# Refining a minibinder against ribosomal protein uL23

The target is large ribosomal subunit protein uL23 from Candidatus Collierbacteria. Every complex described here is a model, and every binding outcome a prediction drawn from it.

Target sequence: MITKPVFTEKSYAATALDRFTFKVDRHATKNQIKNEVEKLYGVKVVAINTTLVKSRISRSGKTGKKTTEKGFKKAIIKLKSGQKIKLFNI

Starting binder: SEAERRMRALLRAINRLFDREDRGEDVRREAFRVLRRALNLLRLVARQPRVFRRYRSVFIMILLSIRYIYAEILPDADLRYLREAERIMRRLLQ

Predicted complex (target, then binder):
Amino acid sequence: MITKPVFTEKSYAATALDRFTFKVDRHATKNQIKNEVEKLYGVKVVAINTTLVKSRISRSGKTGKKTTEKGFKKAIIKLKSGQKIKLFNI
Amino acid sequence: SEAERRMRALLRAINRLFDREDRGEDVRREAFRVLRRALNLLRLVARQPRVFRRYRSVFIMILLSIRYIYAEILPDADLRYLREAERIMRRLLQ
């Protein structure tokens, strides 16, 4: 199970205060995601929302052939407001 | 601005790196290039505190991406890019 950052158009928005989006295993629970993010990234999570991004079928403009874009699960994570990120001494 | 342009390009590069990793590709060489670009951007932004404050959450996510790369893609690599990135972020987040 791998939880990694993903950047979206909303990542640039001035209203994206302390909210962070991660790509996660589609079977992961909110508690599993919280624990992994806190352990791996050294942060404190106060809220998690998850969304399944559905598979989509689209047509190739080159061949007209149908293609499937795989779905995934994303987690939108809110950190404690004003949180100091735990910085590693290395 | 130049910093914003490089920031957006870096975010696309990070997304692509992680998509390639998800496909099982060997991304180690690309990961070093991403680390170098990330550090260079942090150095640029360290001299532009208004840009950093405007995109604070983005630069935190960039730091987290650097940590992920060293944890999962380059676990045996020299930590110099991570060490320097942590140092810069410590100053900026004060």

The 94-residue binder meets the target through three helices. Helix 1 rests against target Phe7 and Tyr12 and forms salt bridges with target Lys4 and Lys23. Helix 3 covers a hydrophobic patch that includes target Pro5, Phe20 and Tyr41, while helix 4 holds the target's C-terminal loop. Each trial makes swaps in the binder and is compared with the baseline, the best design so far.

## Trial 1

Phe18Asn with Ile62Ser weakens predicted binding. On helix 1, Asn18 still touches target Lys4 and adds backbone hydrogen bonds there and at Pro5. Position 62 only grazes target Phe7 either way. The pose shifts, however, and helix 3 loses hydrogen bonds, which may outweigh the gains.

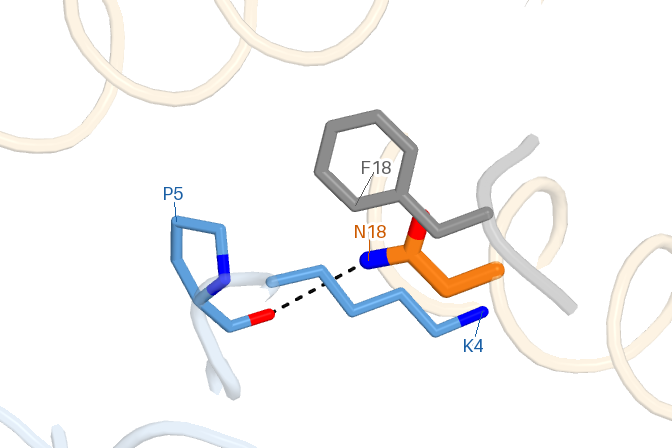
Phe18Asn beside target Lys4 and Pro5, with the old side chain gray, the new one orange and target residues blue. The close-ups each come from a single predicted structure, whose polar contacts are dashed; the description keeps to bonds found in a majority of the models.

## Trial 2

With Asp22Leu and Arg56Gly, predicted binding is much weaker, and no reliable pose emerges. Leucine cannot replace the salt bridges from Asp22 to target Lys4 and Lys23. Arg56 hardly touches the target, but glycine could loosen helix 3.

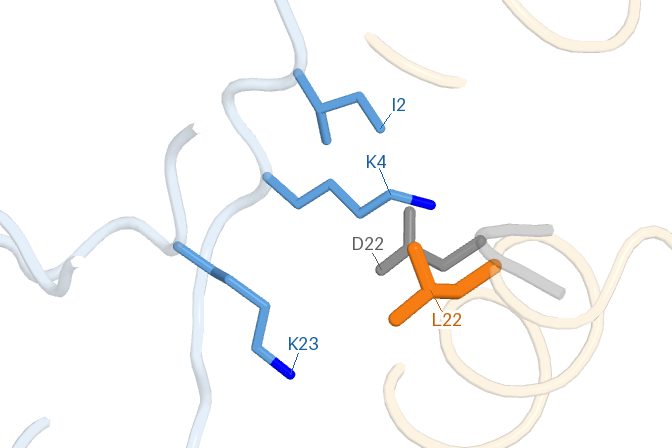
Asp22Leu with target Ile2, Lys4 and Lys23.

## Trial 3

Leu11Ile and Leu64Glu make predicted binding far weaker, leaving the pose uncertain. In the baseline, Leu11 lies against target Phe7 and Tyr12, and Leu64 against target Tyr41. Burying a charge at 64 is probably costly, although the branched isoleucine may contribute.

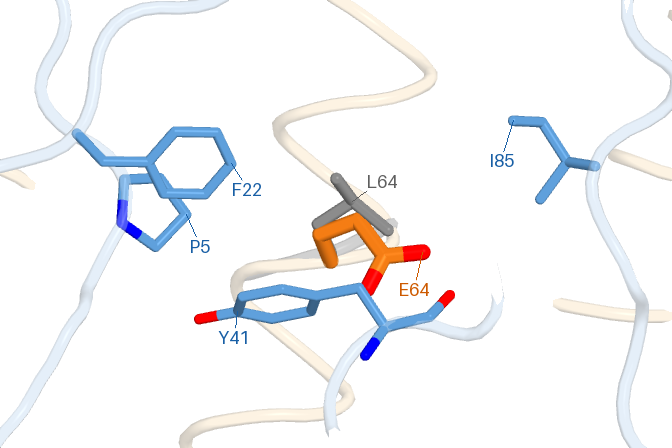
Leu64Glu, overlaid on the earlier pose, with target Pro5, Phe22, Tyr41 and Ile85.

## Trial 4

Leu64Phe strengthens predicted binding and becomes the baseline. Where leucine meets target Tyr41, phenylalanine also reaches Phe22 and Ile85. The larger ring seems to fill this hydrophobic pocket better, even though binder Tyr68 loses its hydrogen bond to target Lys4.

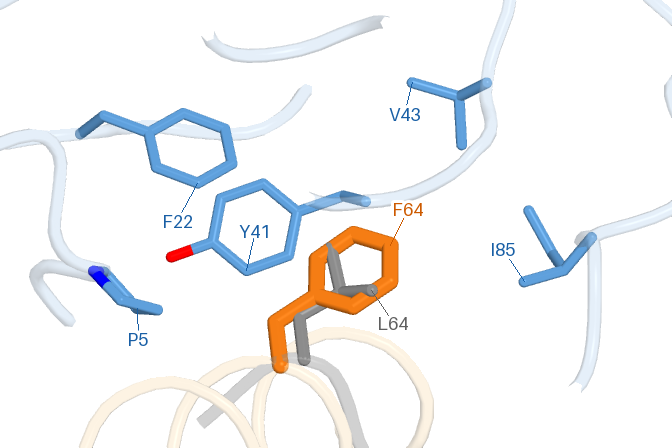
Leu64Phe among target Pro5, Phe22, Tyr41, Val43 and Ile85.

## Trial 5

Phe64Val leaves predicted binding much weaker. Valine touches target Pro5 and Tyr41 but falls short of Phe22 and Ile85. The pose shifts, and binder Arg67 loses its hydrogen bonds to the target backbone. This pocket apparently needs bulk as well as hydrophobicity.

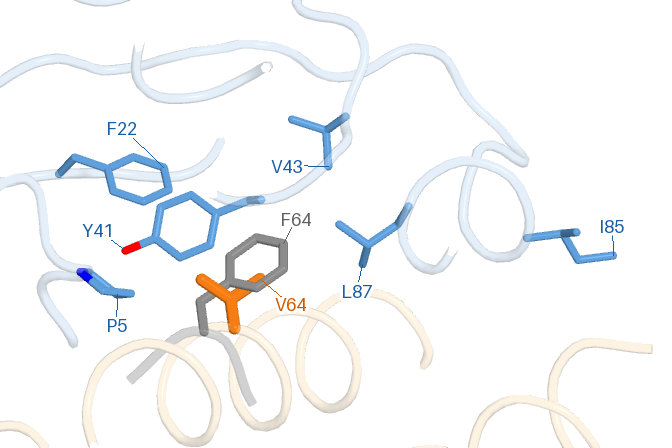
Phe64Val among target Pro5, Phe22, Tyr41, Val43, Ile85 and Leu87.

## Trial 6

Predicted binding is weaker with Asp22Gln and Arg83Tyr. Neutral glutamine merely brushes target Lys4 and Lys23, giving up the salt bridges. On helix 4, Tyr83 keeps the contact with target Ile90 but loses the hydrogen bond to its backbone. Either loss could matter.

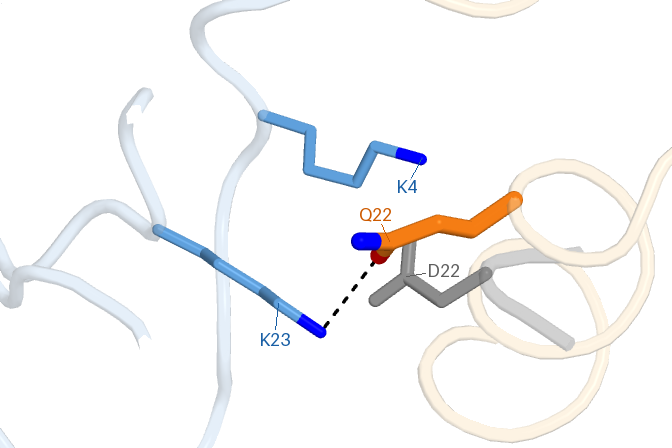
Asp22Gln with target Lys4 and Lys23.

## Trial 7

Tyr55Asn together with Leu93Val gives weaker predicted binding. Asn55 on helix 3 scarcely reaches target Tyr12, which the tyrosine packed against. On helix 4, Val93 trades target Ile85 and Leu87 for Phe88. Both smaller side chains plausibly cover less hydrophobic surface.

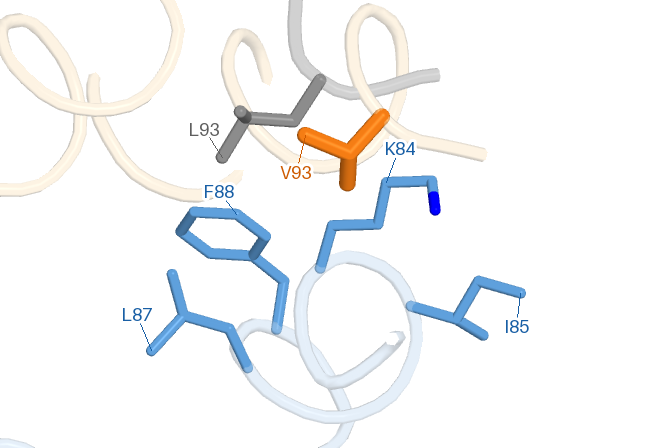
Leu93Val near target Lys84, Ile85, Leu87 and Phe88.

## Trial 8

Met61Gln and Glu86Arg yield stronger predicted binding, and both enter the baseline. Like methionine, Gln61 packs against target Pro5, Phe7 and Phe20, but its amide also allows hydrogen bonds to the backbone of target Val6 and Thr21. On helix 4, Arg86 gives up a hydrogen bond to target Phe88 while extending its packing to Ile90. Satisfying backbone groups within a hydrophobic patch may help, but neither swap is tested alone.

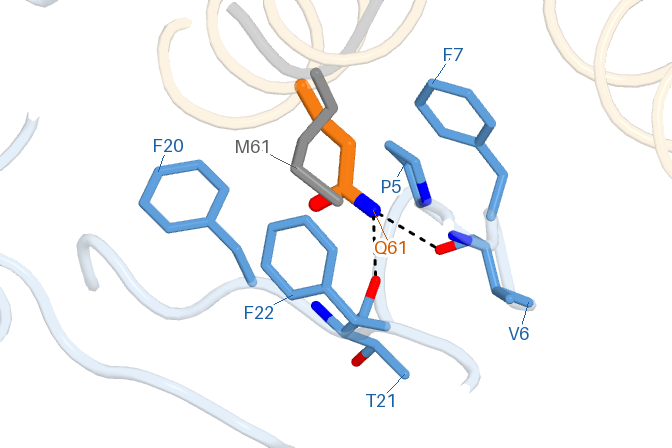
Met61Gln with target Pro5, Val6, Phe7, Phe20, Thr21 and Phe22.

## Trial 9

Ala71Ile makes predicted binding much weaker, and the model finds no dependable pose. Ala71 on helix 3 only skims target Leu40, so contacts explain little. A branched side chain may crowd this spot or disturb the helix.

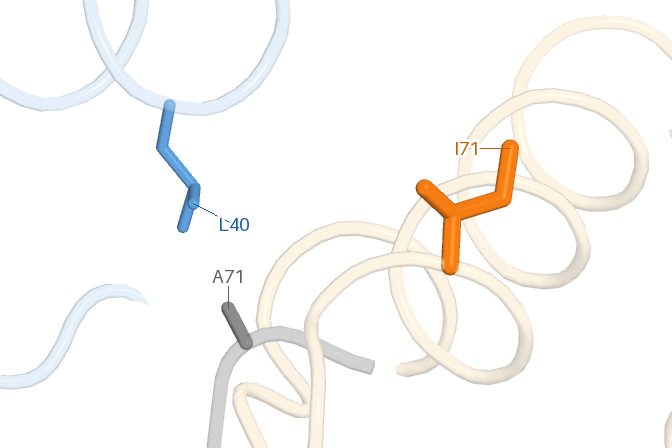
Ala71Ile, overlaid on the earlier pose, beside target Leu40.

## Trial 10

Arg86Lys leaves predicted binding about the same, and the baseline keeps arginine. Lysine still lies against target Phe88 but no longer reaches Ile90. Either long, basic side chain seems adequate.

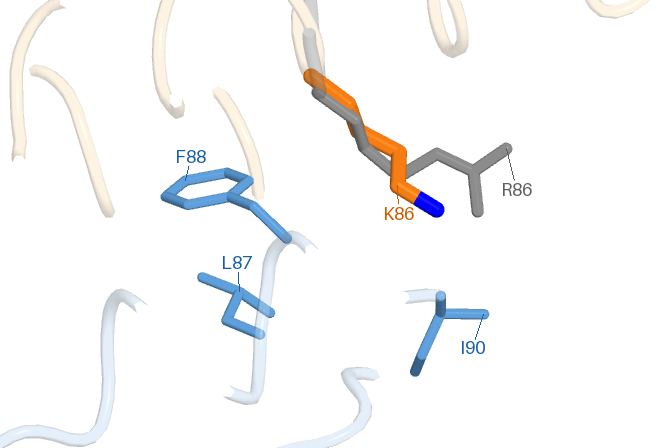
Arg86Lys with target Leu87, Phe88 and Ile90.

## Trial 11

Under Phe18Ser and Asp22Arg, predicted binding is far weaker, with no trustworthy pose. Serine removes the ring that covers target Lys4 and Pro5. Arginine puts a positive charge where aspartate pairs with target Lys4 and Lys23, probably turning attraction into repulsion.

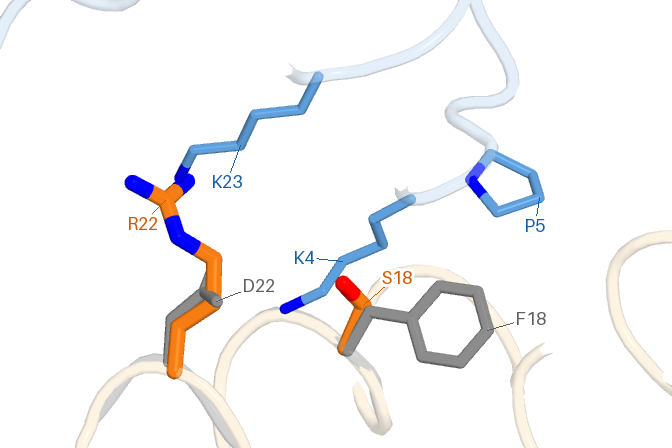
Asp22Arg and Phe18Ser, overlaid on the earlier pose, with target Lys4, Pro5 and Lys23.

## Trial 12

Ser57Ile weakens predicted binding. On helix 3, isoleucine keeps the contact with target Phe20 and adds Leu17, but cannot make serine's hydrogen bond to the backbone of target Asp18. A small polar residue appears to suit this loop edge better.

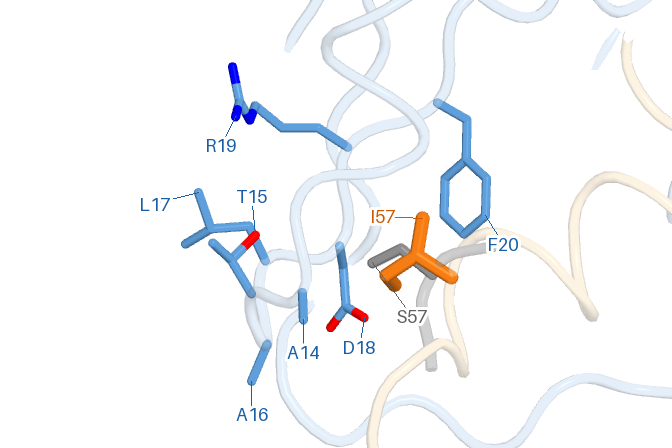
Ser57Ile beside the target stretch from Ala14 to Phe20.

## Trial 13

Predicted binding is stronger with Leu11Ala and Arg12Tyr, which join the baseline. Ala11 keeps target Phe7 but releases target Tyr12, while binder Val58 now packs against both. Binder position 12 goes from a glancing contact to no steady one. The smaller alanine may let helix 3 settle closer, though the swaps' effects cannot be separated.

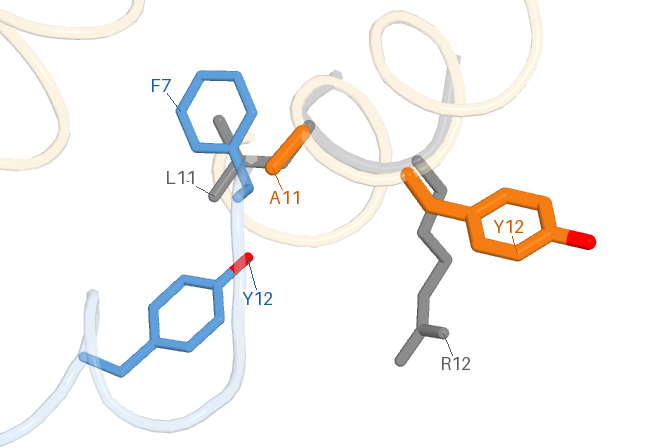
Leu11Ala and Arg12Tyr with target Phe7 and Tyr12.

## Trial 14

Asn15Ile plus Leu63Phe gives much weaker predicted binding and an unresolved pose. Isoleucine cannot supply the hydrogen bond from Asn15 on helix 1 to the backbone of target Phe7. Phenylalanine may also be too bulky where Leu63 meets target Leu87 and Phe88.

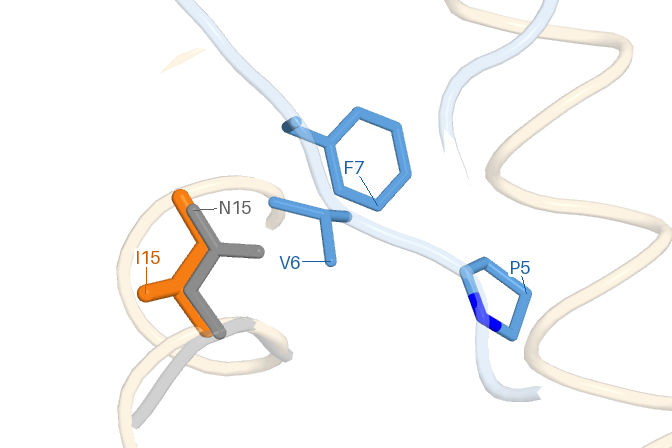
Asn15Ile, overlaid on the earlier pose, with target Pro5, Val6 and Phe7.

## Trial 15

Gln61Tyr and Arg86Tyr make predicted binding weaker. Tyr61 touches more of the target, trading the backbone hydrogen bond at Val6 for one at Ser11, but binder Met7, Arg8 and Tyr55 lose target Tyr12. Tyr86 lacks the hydrogen bonds that arginine makes in this baseline to the backbone of target Leu87 and Phe88. Binder Glu72 also nears the like-charged target Glu36. Together, these changes may outweigh the extra packing.

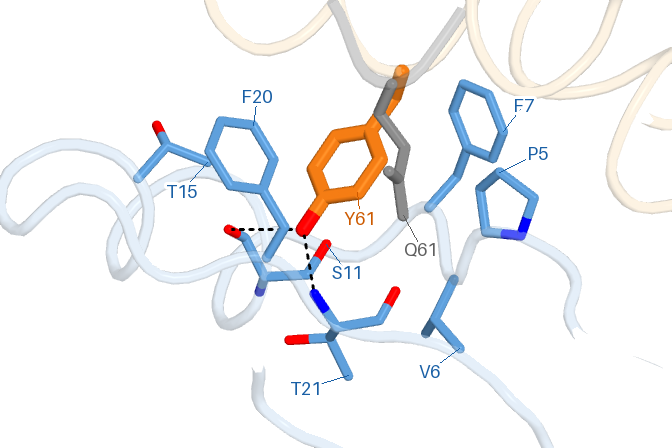
Gln61Tyr with target Pro5, Val6, Phe7, Ser11, Thr15, Phe20 and Thr21.

## Trial 16

With Asn15Trp and Tyr68Asp, predicted binding is far weaker, and the pose cannot be placed reliably. Tryptophan is probably too large to reproduce the hydrogen bond from Asn15 to target Phe7. Aspartate removes the helix 3 ring that spans target Thr3, Lys4, Pro5 and Tyr41.

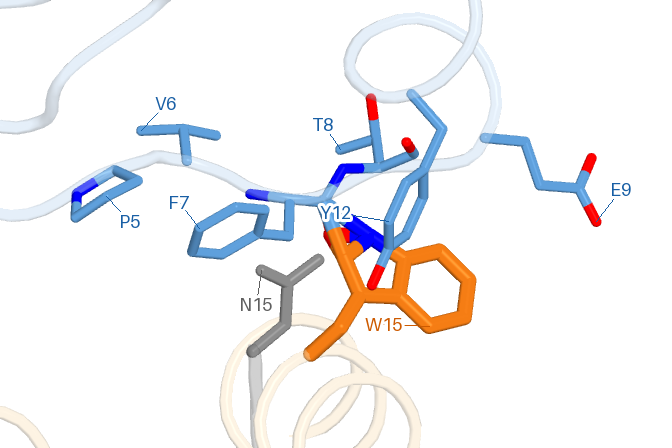
Asn15Trp, overlaid on the earlier pose, with target Pro5 through Glu9 and Tyr12.

## What this target wants

The best design comes from trial 13 and carries Leu11Ala, Arg12Tyr, Met61Gln, Leu64Phe and Glu86Arg. Its modeled interface is confident, and its predicted binding is much stronger than the starting design's.

Final binder: SEAERRMRALAYAINRLFDREDRGEDVRREAFRVLRRALNLLRLVARQPRVFRRYRSVFIQILFSIRYIYAEILPDADLRYLREARRIMRRLLQ

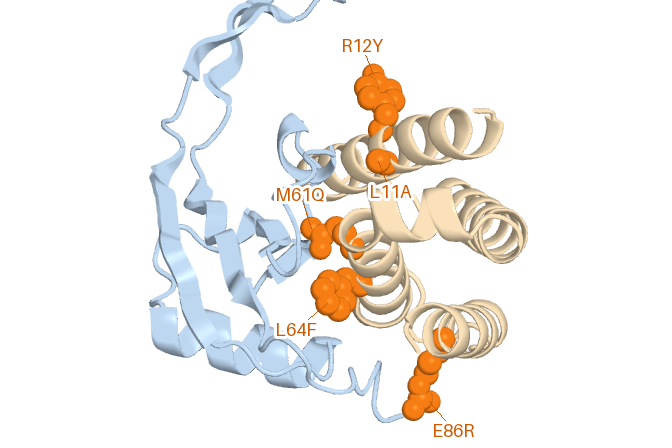
The final complex, with the target pale blue, the binder pale orange and side chains that differ from the start as orange spheres.

The predictions most clearly favor a large aromatic residue at binder position 64, against target Phe22 and Tyr41. Single swaps also support serine at 57, alanine at 71, and arginine or lysine at 86 beside target Phe88.

Paired swaps give less certain guidance. They favor Asn15 and Gln61 for hydrogen bonds to the target backbone, Asp22 facing target Lys4 and Lys23, and the rings of Phe18 and Tyr68 over target Lys4. A small residue at 11 appears to suit the space beside target Phe7.

The models argue against a small or charged side chain at 64, added bulk at 71, removing the negative charge at 22, and replacing backbone-binding polar residues with hydrophobic ones.